# A nanobody against the serine-bearing face of acyl carrier protein

The landmark of this site is a serine at the start of a helix, just after an aspartate. The target is acyl carrier protein, a family in which this serine normally carries the phosphopantetheine arm.

Target sequence: MTGTDGATTGALQDALAEVLNKDLPDLTPTTRLFGDLGLDSTSVIELLMALEDRLGLVIDPDELTPEAFETVGALTGYLDACRPGHEPAR

Starting nanobody: QVQLQESGGGLVQPGGSLRLSCAASGFTSDDFYDNWVRQAPGEGREWVSSISYDGGTIYYADSVKGRFTIARDNVKNTLYLLMDSLKSDDTAVYYCARLDLDLLRRGKSFLSWGQGTQVTVSS

The predicted pose of the binder on its target:
Amino acid sequence: MTGTDGATTGALQDALAEVLNKDLPDLTPTTRLFGDLGLDSTSVIELLMALEDRLGLVIDPDELTPEAFETVGALTGYLDACRPGHEPAR
Amino acid sequence: QVQLQESGGGLVQPGGSLRLSCAASGFTSDDFYDNWVRQAPGEGREWVSSISYDGGTIYYADSVKGRFTIARDNVKNTLYLLMDSLKSDDTAVYYCARLDLDLLRRGKSFLSWGQGTQVTVSS
């Protein structure tokens, strides 16, 4: 679902590592953002802005649902849905 | 839905100070985080700072740490950003954003943005 290099998954892992200020080995699609990784609610906006920057997209808050933040897989799926209909380069 | 309105932007010289305000009206809970986010011309949005409702949890981006102060007045339901030692790199439209945890738990739209206020730092 990601690009040839797993760009969405890689961007998500890098953004989470940056926001949580730690290395994050062993992410799986079922890993919970809040429960397993310890994402603090204060960091949600920081994470979203980091993802916009790394993926070159604009997140629409009206389309972002709480379900998208349950797991790594759910968020990756949301982010991929933001990308497949867009031009990949500028 | 909460409505957020920024004010206090303007033109300031490098090294100057400015205080931004974000007034909240409409639906209000006591379980949320307020944020400042900025967008410089031609760039993506950059997170600046976060504060919890009770003021007990505060974070800053490295680029503003030591120069900016975030605060809340819960009686007025107003968010502030005190900006000191301003640089040209701080020129941007500044937005406040609220993440409401009560709305999140109810499965509702939990993220609200203001319209932005322009800060211009030029010599």

All structures and effects on binding described here come from a prediction model, with none measured in the laboratory. Numbering is sequential along each chain and follows no antibody scheme.

The serine, target S41, begins a helix that also presents T42, V44, I45, E46 and M49. The binder's CDRs gather around the start of this helix, while its framework residues V37, R45, W47 and W113 surround target M49. CDR3 also covers a neighboring nonpolar patch formed by target P61, L64, P66 and F69. Each candidate is built from the best design so far, called the parent sequence, and compared with it.

## The serine helix and the adjoining loop

N35→W + F110→Y is predicted to weaken binding greatly. In the parent sequence, binder N35 rests against target I45, and binder F110 lies on target L64, P66 and F69. The candidate has no reliable pose. Tryptophan may crowd the helix, or the added hydroxyl may suit the nonpolar patch poorly, but the two effects cannot be separated.

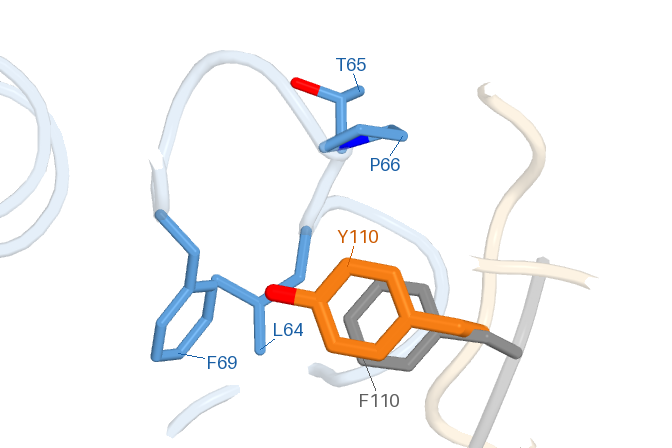
F110→Y beside target L64, T65, P66 and F69, with the old side chain in gray, the new one in orange and target residues in blue. Each close-up shows one of several predicted models, with close polar atoms joined by dashes; the text goes by what most predictions agree on, which may be fewer bonds.

S109→K leaves predicted affinity about where it was. The binder's serine only grazes target P61 and D62, whereas lysine reaches D62 and forms a salt bridge. The cost of taking both charges out of water may cancel their attraction.

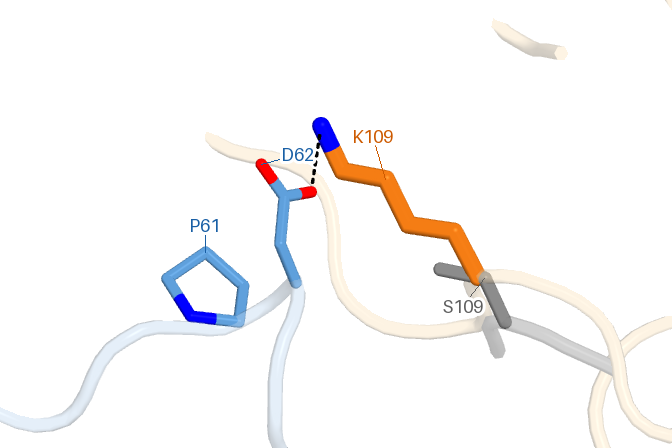
S109→K with target P61 and D62.

With F32→Y + T57→S, the calculation shows no clear preference. Binder position 32, in CDR1, makes no lasting target contact with either ring, and serine at CDR2 position 57 gives up threonine's contact with target T42. Elsewhere, binder Y33 leaves target S41, binder W47 leaves target I45, and binder S50 loses its hydrogen bond to the target T42 backbone. The contacts do not explain why these losses cost so little.

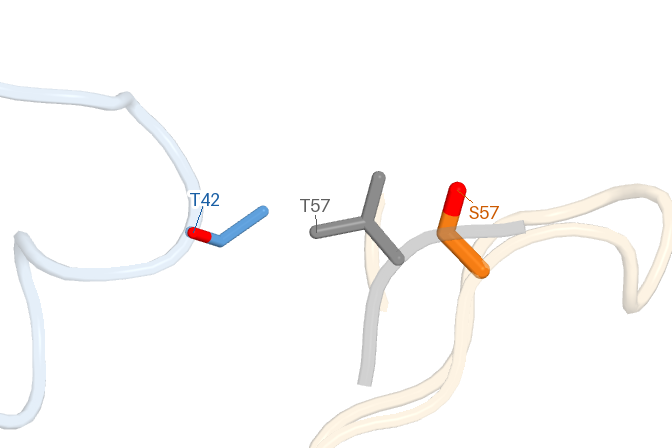
T57→S next to target T42.

N35→I + K108→L brings a predicted loss. Binder N35 originally meets target I45, and binder K108 only brushes target P66. Isoleucine might seem a natural partner for I45, but the candidate cannot be placed with confidence. Its branched shape may fit badly, or removing the lysine may disturb CDR3.

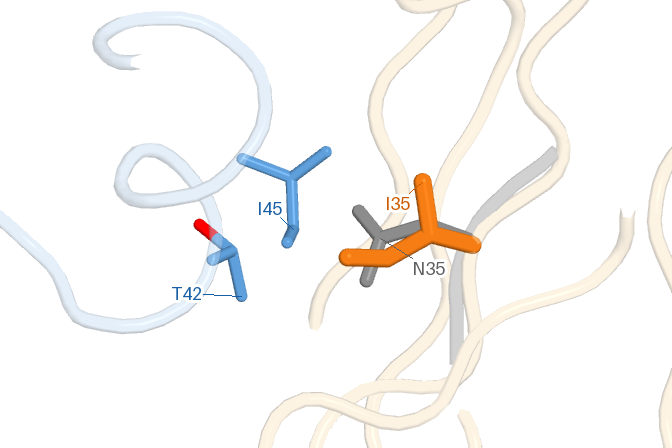
N35→I near target T42 and I45, with the candidate laid onto the parent's pose.

T57→S alone makes little difference to predicted binding. The contact with target T42 disappears again, which suggests that threonine's methyl group contributes little here. The other losses seen alongside F32→Y do not recur. The starting nanobody remains the parent sequence.

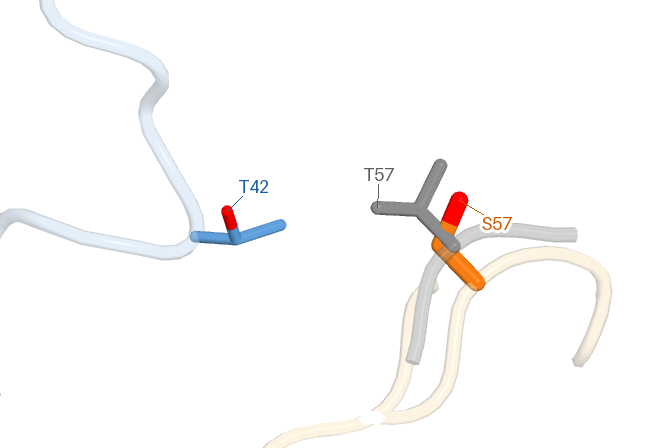
The single replacement T57→S beside target T42.

## CDR3 and the patch around target P66

L104→Y is predicted to strengthen binding greatly. Leucine at this CDR3 position touches target P66, and tyrosine keeps that contact while extending to target F34. A broad ring suits both proline and phenylalanine surfaces, which plausibly explains the gain even though binder L101 loses contact with target S41. Y104 is carried into the new parent sequence.

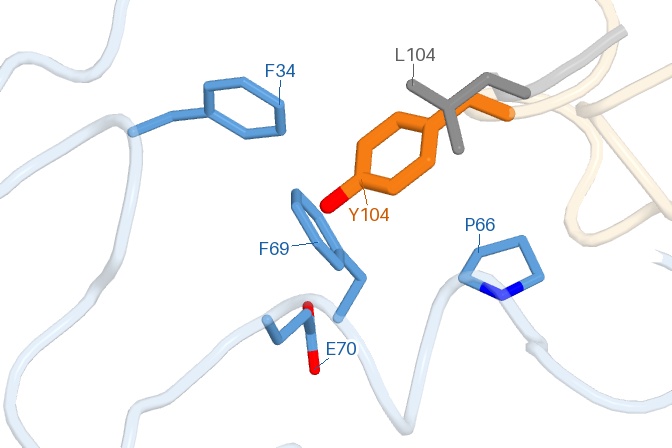
L104→Y among target F34, P66, F69 and E70.

Predicted affinity decreases sharply with S109→L + F110→I. Binder S109 is marginal to the interface, but F110 spreads across target L64, T65, P66 and F69. No dependable pose emerges for the candidate. Loss of the ring is the likelier cause, since isoleucine covers less surface, although the accompanying leucine could contribute.

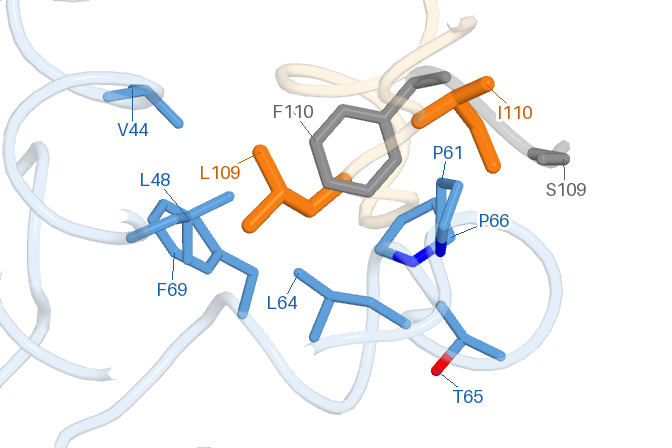
S109→L + F110→I laid onto the parent's pose, with target residues including P61, L64, P66 and F69.

## Around target S41, T42 and D62

Y33→W + N35→S is disfavored by the calculation. Tryptophan in CDR1 keeps tyrosine's contacts with target S41 and T42 and adds a hydrogen bond to S41, while the new serine still touches target I45. Binder L101 returns to target S41, but target T42 loses its backbone hydrogen bond with binder S50 and its contact with binder T57. One reading is that the pair shifts the helix away from CDR2, at a cost the new bond does not repay.

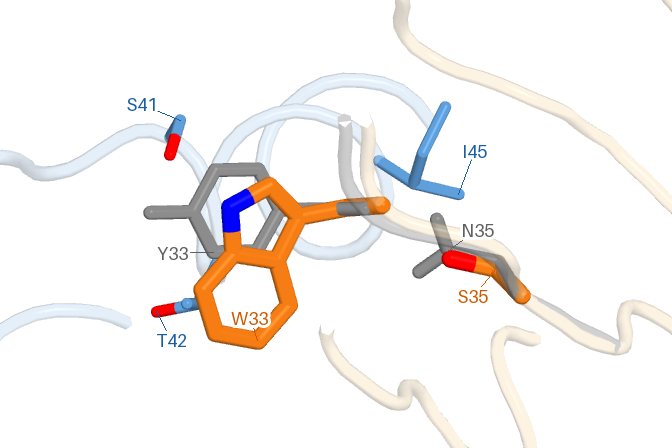
Y33→W + N35→S against target S41, T42 and I45.

For Y33→E + Y104→L, predicted affinity is roughly unchanged. Glutamate stays against target S41 and T42 and forms a hydrogen bond to S41, though it sits near the like charge of target D40. Leucine keeps target P66 but loses F34, and binder L111 gains contact with target I45. Because undoing Y104 should be costly, E33 may be compensating, but it is never tested alone. Neither replacement is kept.

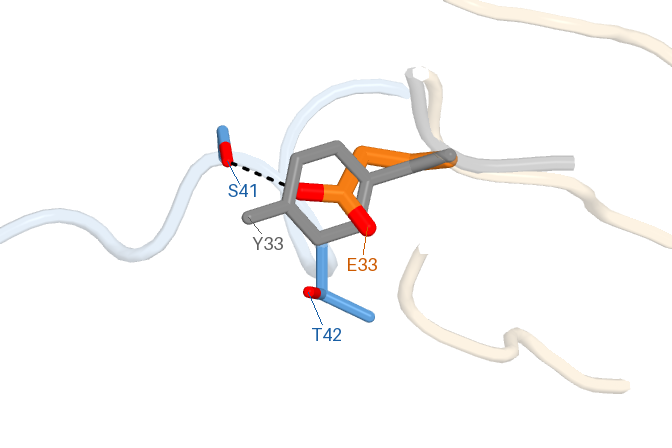
Y33→E beside target S41 and T42.

S50→H + S109→R produces a large predicted loss. Histidine in CDR2 preserves the hydrogen bond to the target T42 backbone and presses against that residue, while arginine turns a glancing contact into a salt bridge with target D62. Binder L101 also regains target S41. However, binder T57 and Y59 both lose target T42. Since lysine at binder position 109 made the same bridge harmlessly, crowding by histidine is the more plausible cause, though an unproven one.

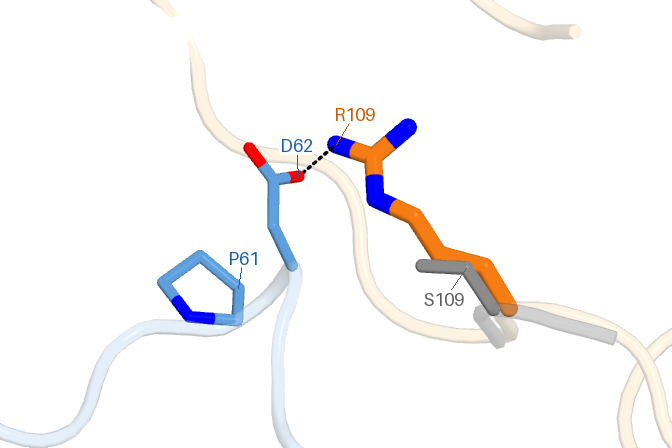
S109→R with target P61 and D62.

## CDR3 across target P61 and P66

Y104→M + L111→I is about neutral in the calculation. Methionine reaches target F34 and P66 as tyrosine does, hinting that a long nonpolar chain can stand in for the ring. Isoleucine keeps leucine's contact with target P61 and adds target I45, and binder S109 gains a hydrogen bond to the P61 backbone. The added contacts bring no net advantage, and the parent sequence stays.

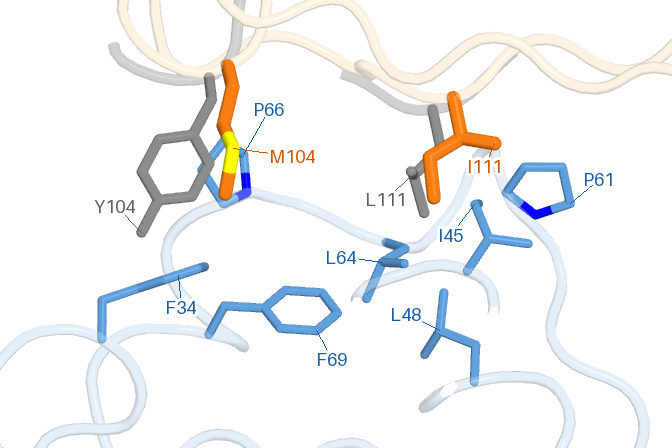
Y104→M + L111→I among target residues including F34, I45, P61 and P66.

Y104→L + L111→K is strongly disfavored by the calculation. In the parent sequence, binder Y104 spans target F34 and P66, and binder L111 lies against target P61. The candidate's pose is too uncertain to read. Leucine at 104 allows a defined pose in other designs, so a charge at the nonpolar position 111 probably adds to the cost of losing tyrosine.

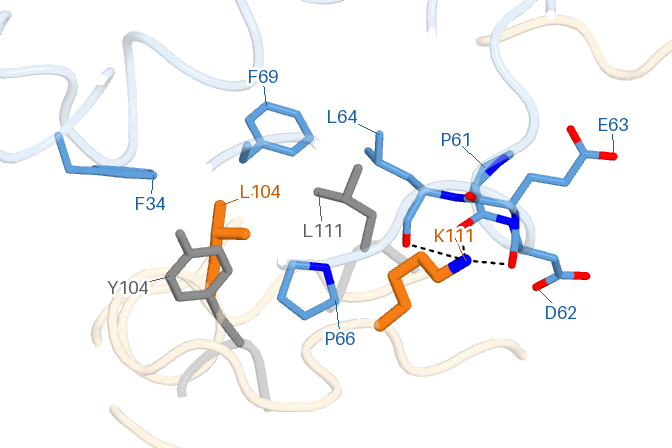
Y104→L + L111→K with target residues including F34, P61, D62 and P66.

## CDR1 and CDR2 on either side of target T42

Predicted affinity increases with Y33→I + T57→L. Isoleucine retains the contacts with target S41 and T42, and leucine retains the one with T42. Binder L101 regains target S41, while binder F110 loses target F69. Aliphatic side chains may fit the start of the helix more comfortably, but neither replacement can take the credit alone. Both enter the parent sequence.

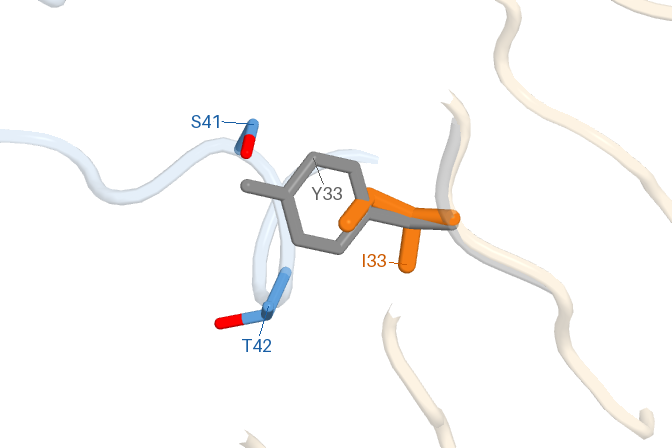
Y33→I against target S41 and T42.

F32→I + L57→S gives a predicted gain. Neither residue at binder position 32 holds a stable target contact, and serine at 57 only skims target T42, where leucine rested against it. Binder F110 recovers target F69. The local contacts do not explain the result, which may reflect a change in loop shape or seating. I32 and S57 are carried forward.

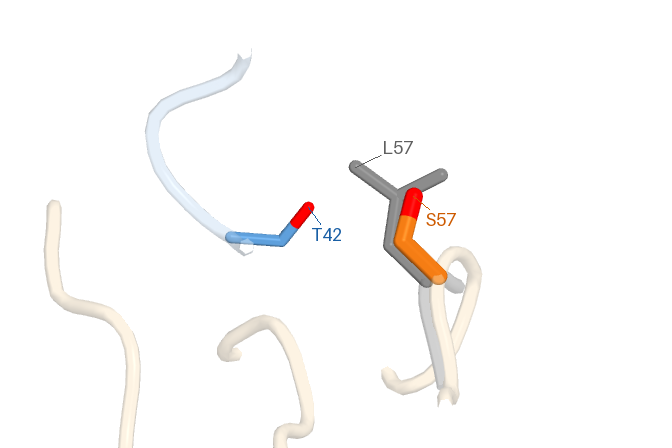
L57→S next to target T42.

## CDR3 at target F34 and V44

Y104→S is predicted to weaken binding. In this parent sequence the tyrosine touches target F34, P66 and F69, whereas serine makes no persistent contact. This supports the inference that the position needs enough length and nonpolar surface to span the patch.

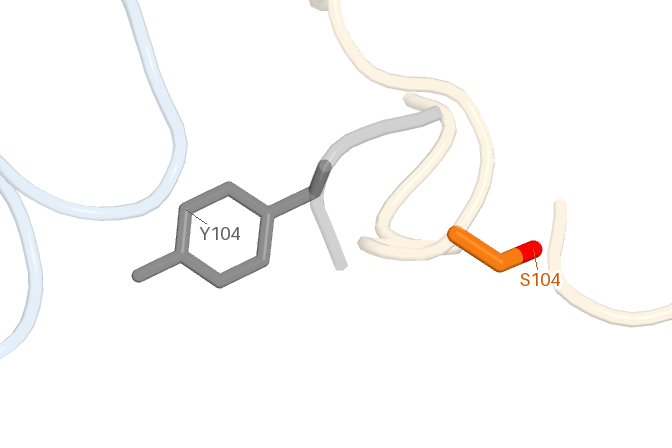
Y104→S with the old binder laid onto the new pose and no target residue close enough to draw.

I33→Y + L99→D leads to a large predicted loss. Binder I33 sits against target S41 and T42, and binder L99, in CDR3, against target V44. The candidate yields no trustworthy pose. Tyrosine at 33 is compatible with the earlier complexes, so suspicion falls mainly on aspartate, which would put a charge against valine.

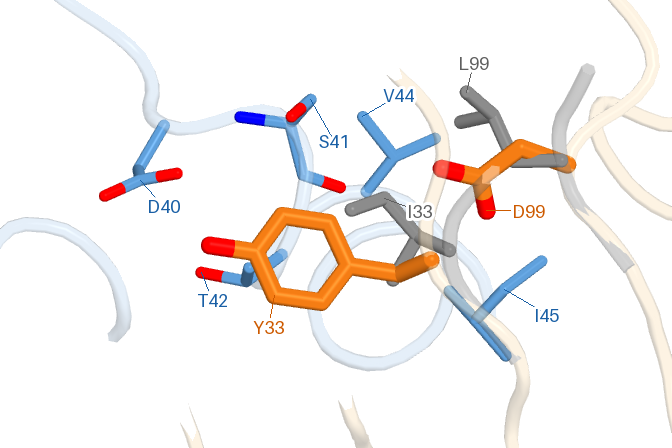
I33→Y + L99→D laid onto the parent's pose, near target D40, S41, T42, V44 and I45.

## The whole interface

The best design overall carries F32→I + Y33→I + T57→S + L104→Y. It shows a large predicted gain over the starting nanobody, and its interface is modelled with confidence.

Final sequence: QVQLQESGGGLVQPGGSLRLSCAASGFTSDDIIDNWVRQAPGEGREWVSSISYDGGSIYYADSVKGRFTIARDNVKNTLYLLMDSLKSDDTAVYYCARLDLDLYRRGKSFLSWGQGTQVTVSS

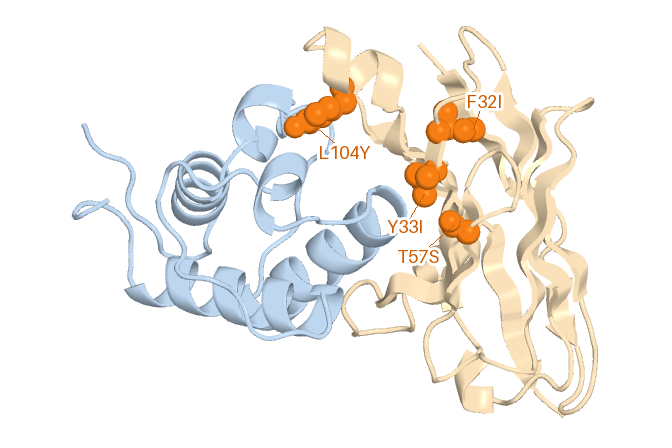
The final complex, with the target in pale blue, the binder in pale orange and side chains that differ from the start as orange spheres.

The predictions favor broad nonpolar coverage of the patch around target F34, P66 and F69. Tyrosine at binder position 104 is the only replacement shown to help on its own, with methionine a possible alternative. The favored design also keeps phenylalanine at 110 and aliphatic residues at 99 and 111, facing target V44 and P61. Its framework contacts around target M49, and the salt bridge from binder R45 to target E52, persist but are not probed by any replacement.

Along the target helix from S41 to I45, the predictions lean toward compact binder side chains: isoleucine at 33, the original N35 and S50, and serine at 57. Candidates that replace binder N35 or F110, enlarge S50, or put a charge at 99 or 111 are all disfavored, although each carries a second replacement. An added salt bridge to target D62 brings no predicted benefit, so the calculations favor covering the nonpolar patch and leaving the helix uncrowded over adding charge pairs at the edge.